# Varying a minibinder against an SRPBCC family protein

The target is an SRPBCC family protein from Gemmatimonadota.

Target sequence: MHIYQLRATQTLPIDIHTAWGFFSDPRNLQHITPSDMDFVITSPVPSQIHTGLFISYRLRVPPGVPLRWWTEIKHVEAPSRFVDEQRAGPYRLWYHEHRFTEVDDGVEVEDIVHYALPLGWFGRLAHWLFVRRQLQQIFHFRRQVLDERFPVDHTLETKATA

Starting binder: DEYLIKEYNEVKDEFIELKEMYYNFYQQNKDDELAKEVIEYLKFYIKQYADYLIKLEKEIEKEEEEQQ

Folding the sequences together gives this model.
Amino acid sequence: MHIYQLRATQTLPIDIHTAWGFFSDPRNLQHITPSDMDFVITSPVPSQIHTGLFISYRLRVPPGVPLRWWTEIKHVEAPSRFVDEQRAGPYRLWYHEHRFTEVDDGVEVEDIVHYALPLGWFGRLAHWLFVRRQLQQIFHFRRQVLDERFPVDHTLETKATA
Amino acid sequence: DEYLIKEYNEVKDEFIELKEMYYNFYQQNKDDELAKEVIEYLKFYIKQYADYLIKLEKEIEKEEEEQQ
Repeated sequence: MHIYQLRATQTLPIDIHTAWGFFSDPRNLQHITPSDMDFVITSPVPSQIHTGLFISYRLRVPPGVPLRWWTEIKHVEAPSRFVDEQRAGPYRLWYHEHRFTEVDDGVEVEDIVHYALPLGWFGRLAHWLFVRRQLQQIFHFRRQVLDERFPVDHTLETKATA
Repeated sequence: DEYLIKEYNEVKDEFIELKEMYYNFYQQNKDDELAKEVIEYLKFYIKQYADYLIKLEKEIEKEEEEQQ
């Protein structure tokens, strides 16, 4: 089994408790998932995540294939870290660590994903590159939405010139 | 209880839909070597649905036994 890694880092001009409140709320995943995927959470969602929480969601990928994703939340260390791990879904393995670190300009949000493709994909390198490209596109969309939702405070920039 | 039954019914409907997509894709593409990986992926994912339905059936049965 080949295990691949994807890592994405983004600094947002917000405090760490604001970041934690947004990213630890599973209902906000809809806002950072491309709208053409029809993402819906199908399980009960509590007001706060906790270690051992199960979340079920469904989505559709072209050409309309239904996907279900059953996730367990692990290693909740508020406000700095949590993990979501696929217990059943489209990957053979999916382990997604979320890290939040205070920095001078706000909070550094880091996504570290370890994933493996289903058995039989091993001899199709072009297919592996396709999956990696799709994941990069999803995280690119996520970055754009987060930059729009948490824009830089232009008031701070004008204070420096005044 | 009500969540488990709703989840089971929704997953079952998706499972039927996915199997239908598989049969249609297979019939149209069974001689296409490039389609082989898509066929293998659909089989893998259909198995994930089947295994989850079995798990849900056991959980529903367990709750019914505990309520008696």

All structures and binding outcomes here are computed predictions, and none has been measured.

## The binder's second helix

Step 1 changes glutamate 37 to valine and tyrosine 52 to histidine, and the variant is predicted to bind more strongly than the start. The start has no reliable pose, but now Val37 rests on target Phe122 and His52 on target Trp70. Either substitution could be responsible, and both enter the working design.

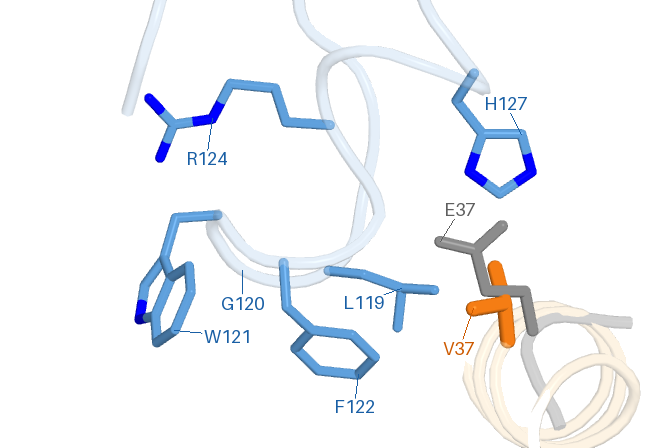
Glutamate 37 to valine near target Phe122 and His127, with the old side chain gray, the new one orange and target residues blue. Dashes in these pictures mark polar contacts in a single prediction; only those that persist from model to model count as bonds in the text.

With histidine 52 to methionine, the modelled binder grips far more tightly. Histidine touched only target Trp70, whereas methionine also reaches Arg68 and Ala88, probably because its flexible, nonpolar chain fits between them. Binder Leu56 also settles on Trp70. Met52 is kept.

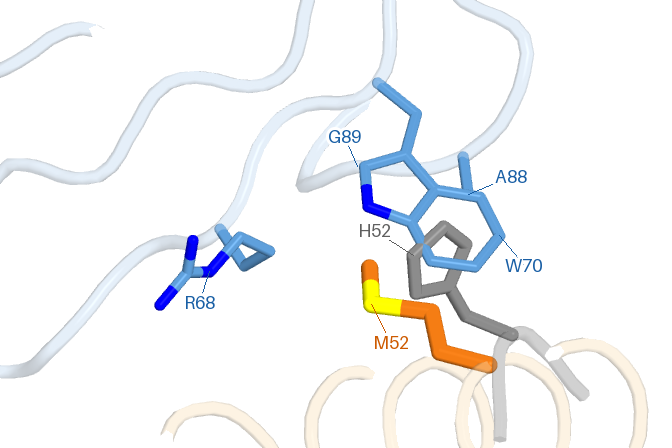
Histidine 52 to methionine with target Arg68, Trp70 and Ala88.

Tyrosine 41 to phenylalanine leaves predicted binding about the same. The ring keeps target Pro118 but loses Leu119 and Ala126, suggesting that the hydroxyl adds little. The working design retains tyrosine.

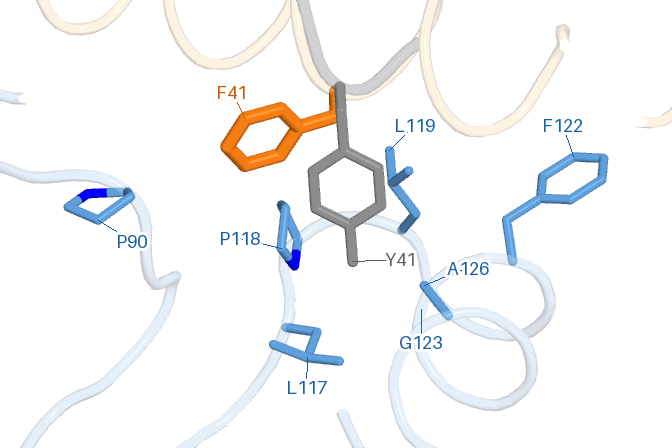
Tyrosine 41 to phenylalanine with target Pro118, Leu119 and Ala126.

## The first helix and the far end of the second

With glutamate 10 to aspartate and glutamate 14 to alanine, computed binding appears diminished. Both glutamates formed salt bridges with target Arg68. The shorter aspartate only grazes it, and alanine keeps just the contact with target Pro66. Lost charge pairing is the likely cost, and the pair is dropped.

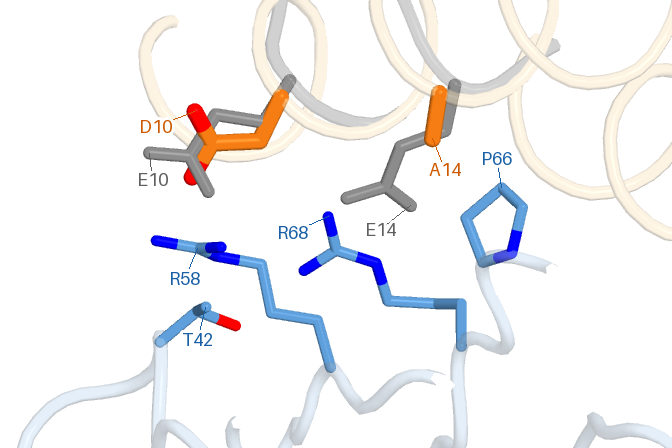
Glutamate 10 to aspartate and glutamate 14 to alanine with target Pro66 and Arg68.

Step 5 changes tyrosine 3 to methionine, lysine 55 to leucine and leucine 56 to aspartate, and predicted binding is far weaker. Tyr3 lay on target Ser43 and Pro44, and the other two on Trp70. No dependable pose remains. A charge replacing Leu56 beside that ring is one possible cause, and none of the three is kept.

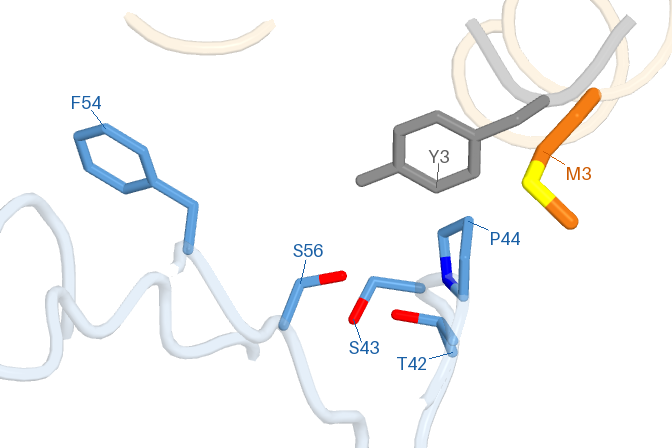
Tyrosine 3 to methionine with target Ser43 and Pro44.

The form carrying glutamate 14 to glutamine and glutamate 17 to aspartate is expected to hold the target far less tightly. Gln14 has a hydrogen bond to target Arg68 in place of a salt bridge, while Asp17 loses target Arg60 and Pro66. Even these conservative changes seem costly in charge or reach, so the glutamates stay.

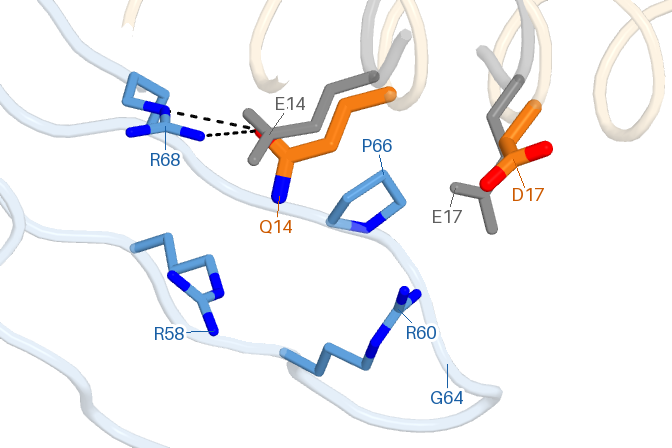
Glutamate 14 to glutamine and glutamate 17 to aspartate with target Arg60, Pro66 and Arg68.

With glutamate 14 to lysine and glutamate 17 to alanine, the binder is predicted to bind far worse and cannot be placed reliably. The partners of target Arg68 and Arg60 give way to a positive charge and a methyl group, probably trading attraction for repulsion at Arg68. Both are discarded.

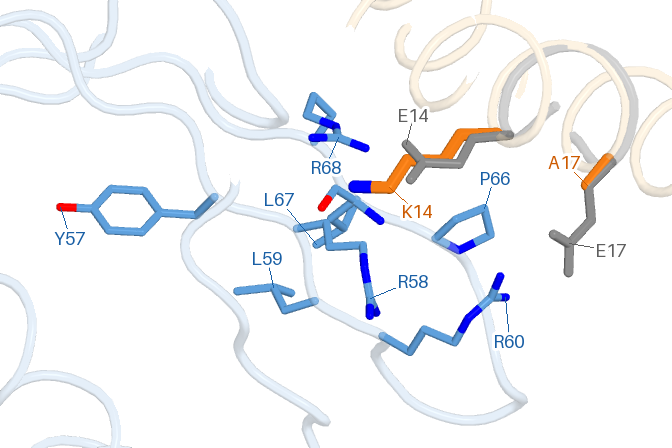
Glutamate 14 to lysine and glutamate 17 to alanine, laid onto the earlier pose, with target Arg60 and Arg68.

## The middle of the second helix

Step 8 combines tyrosine 45 to asparagine, aspartate 51 to tyrosine and lysine 55 to isoleucine, and modelled binding appears enhanced. Asn45 exchanges packing on target Leu67 and Pro90 for a hydrogen bond to the Pro66 backbone. Tyr51 reaches target Ala88, where aspartate had no lasting contact, and Ile55 meets target Trp70 with a wholly nonpolar side chain. Their shares cannot be separated, and all three join the working design.

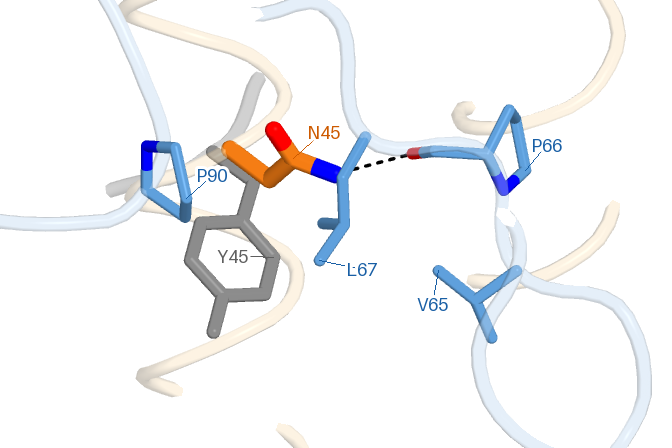
Tyrosine 45 to asparagine with target Pro66, Leu67 and Pro90.

A variant with tyrosine 3 to tryptophan, leucine 42 to tyrosine and phenylalanine 44 to tyrosine is predicted to bind about as strongly as the working design. Trp3 adds target Phe54, and Tyr42 leans on target Val65. Tyr44 swaps packing on target Tyr91 for a hydrogen bond to its backbone. The added contacts bring no evident gain, and the variant is set aside.

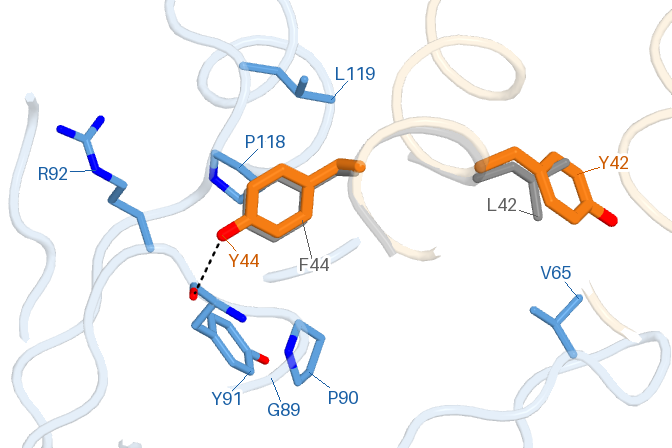
Phenylalanine 44 to tyrosine and leucine 42 to tyrosine with target Val65, Pro90 and Tyr91.

With valine 11 to isoleucine and phenylalanine 44 to tyrosine, the computed grip is about as tight. Ile11 extends from target Arg68 to Trp70, and Tyr44 trades target Tyr91 for Leu119. Binder Glu10 loses its salt bridge to Arg68, so gains and losses may cancel. Neither substitution is adopted.

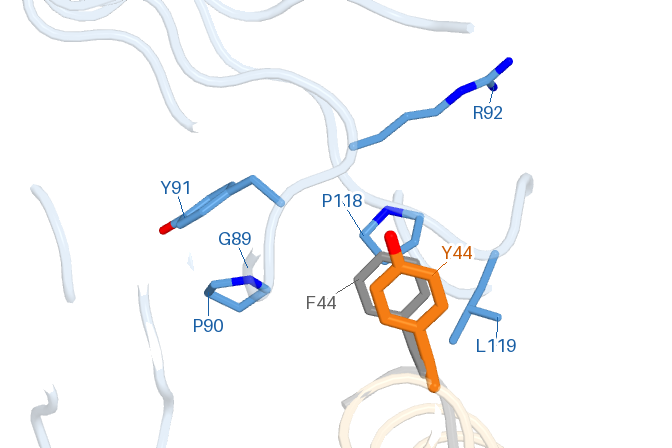
Phenylalanine 44 to tyrosine with target Pro90, Pro118 and Leu119.

## Around target Arg68 and Pro90

With glutamate 7 to leucine and glutamate 10 to aspartate, the binder is expected to bind far worse. Glu7 hydrogen-bonded to target Thr42, Ser56 and Trp70 and paired with Arg68. Leucine merely packs on target Phe54 and Trp70, Asp10 loses steady contact, and the pose shifts. Nonpolar packing apparently cannot replace this polar network, so both glutamates remain.

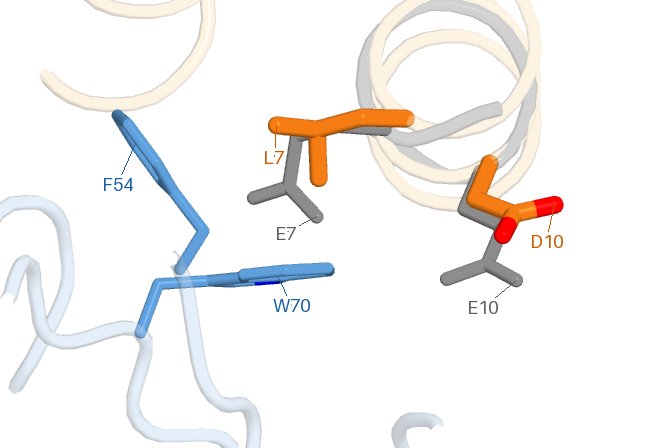
Glutamate 7 to leucine and glutamate 10 to aspartate, with the old binder laid onto the new pose, near target Phe54 and Trp70.

Under phenylalanine 44 to tyrosine and glutamine 48 to phenylalanine, predicted binding is diminished. Phe48 presses on target Arg68, Ala88 and Gly89, but binder Tyr49 loses its hydrogen bond to the Arg68 backbone and Tyr51 leaves Ala88. Since Tyr44 seemed tolerated earlier, crowding by Phe48 is the likelier cause. The working design stands.

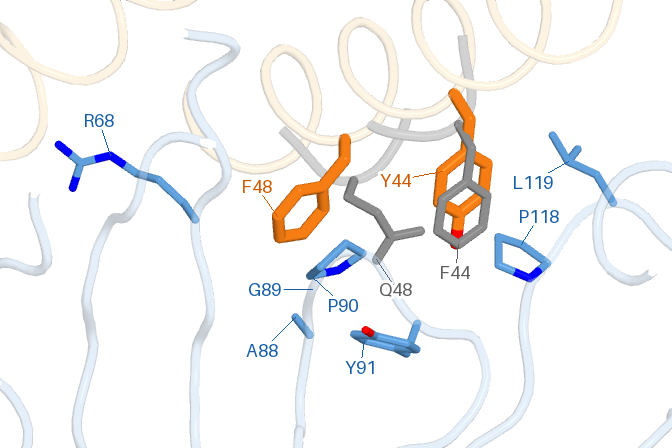
Phenylalanine 44 to tyrosine and glutamine 48 to phenylalanine with target Arg68, Ala88 and Pro90.

Step 13 changes valine 11 to serine, phenylalanine 44 to methionine and leucine 56 to glutamate, and the model suggests far weaker binding, with no trustworthy pose. The original residues packed on target Arg68, the Pro90 patch and Trp70, respectively. Any of these may matter, though an acid at 56 again accompanies a large loss. All are dropped.

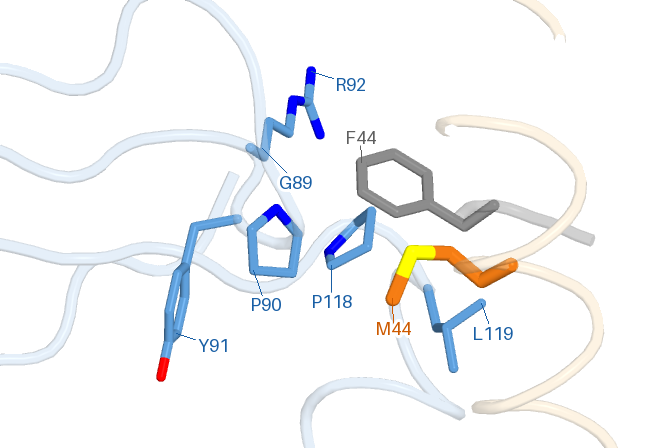
Phenylalanine 44 to methionine with target Pro90, Tyr91 and Pro118.

The form with tyrosine 3 to phenylalanine, phenylalanine 44 to lysine and isoleucine 55 to valine has a looser predicted grip. Phe3 adds target Thr42 and Phe54, and Val55 still meets Trp70. Lys44 keeps target Pro118 but loses Pro90 and Tyr91, which makes the missing ring the main suspect. The set is not retained.

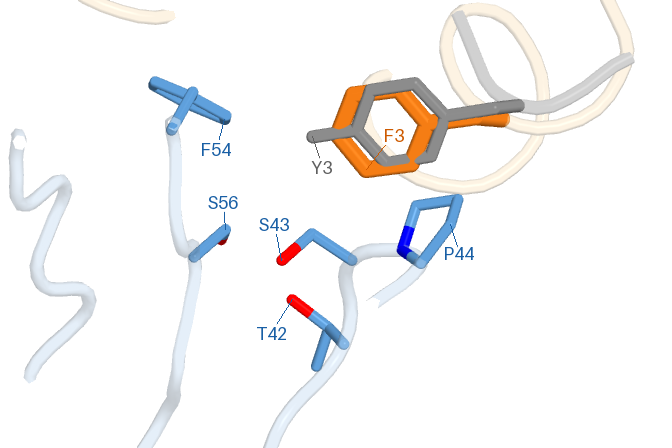
Tyrosine 3 to phenylalanine with target Ser43, Pro44 and Phe54.

## Along the target strand from Val65 to Arg68

With methionine 21 to isoleucine, modelled binding is about the same. Isoleucine keeps target Val65 but loses Pro66, a contact that seems dispensable for this residue. Methionine stays.

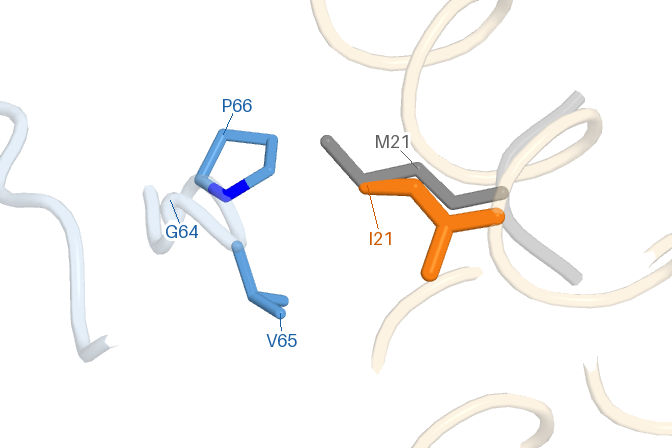
Methionine 21 to isoleucine with target Val65 and Pro66.

With glutamate 7 to lysine, glutamate 10 to arginine and methionine 21 to serine, computed binding falls sharply and no reliable pose emerges. Positive charges replace partners of target Arg68 and probably repel it, while serine offers little to cover target Val65. None is kept.

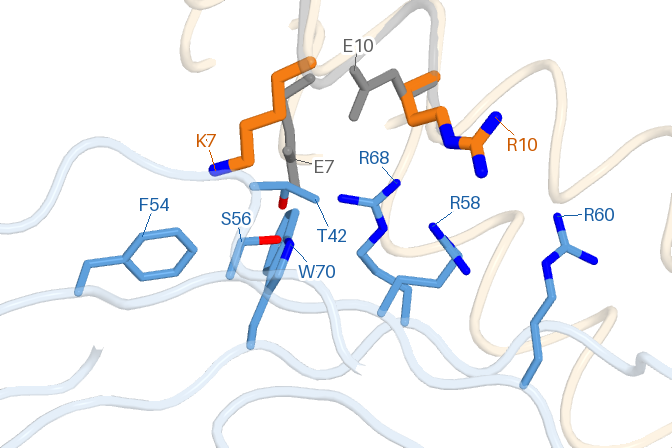
Glutamate 7 to lysine and glutamate 10 to arginine, laid onto the earlier pose, with target Thr42, Ser56 and Arg68.

Step 17 changes glutamate 10 to tyrosine, glutamate 40 to arginine and tyrosine 49 to phenylalanine, and predicted binding is far weaker, again without a dependable pose. Glu40 had no stable contact. The other substitutions remove the charge that paired with target Arg68 and the hydroxyl that likely bonded to its backbone, which together could explain the loss. The working design is unchanged.

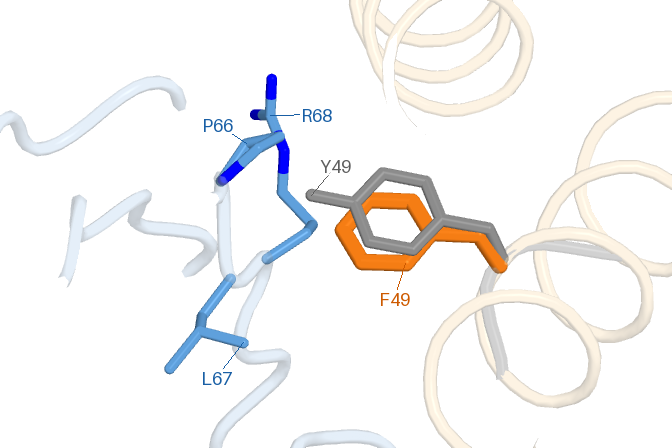
Tyrosine 49 to phenylalanine, laid onto the earlier pose, with target Pro66, Leu67 and Arg68.

## The whole interface

The best design comes from step 8 and carries Val37, Asn45, Tyr51, Met52 and Ile55. It has a confidently modelled interface and is predicted to bind far better than the start.

Final sequence: DEYLIKEYNEVKDEFIELKEMYYNFYQQNKDDELAKVVIEYLKFNIKQYAYMLIILEKEIEKEEEEQQ

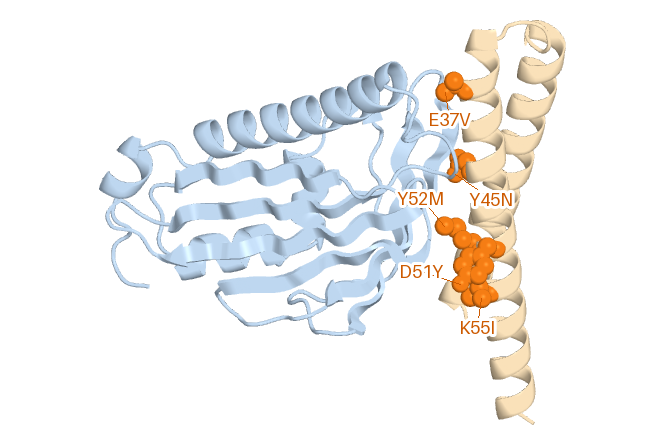
The final complex, with the target pale blue, the binder pale orange and side chains that differ from the start as orange spheres.

On the first helix, the predictions favor glutamates at binder positions 7, 10, 14 and 17, facing target Arg58, Arg60 and Arg68. Every variant that shortened, neutralized or reversed them fared worse, though always with more than one substitution.

On the second helix, they favor nonpolar residues at 52, 55 and 56 against target Trp70, with the clearest evidence for Met52. They also favor an aromatic ring at 44 against target Pro90 and Pro118. Asn45 and Tyr49 bond to the target backbone, while Val37, Tyr41 and Tyr51 add packing. Binder positions 3, 21 and 41 appear to tolerate similar side chains. The changes to avoid are positive charges facing the target's arginines and, more tentatively, an acid at 56, lysine at 44 or a bulky ring at 48.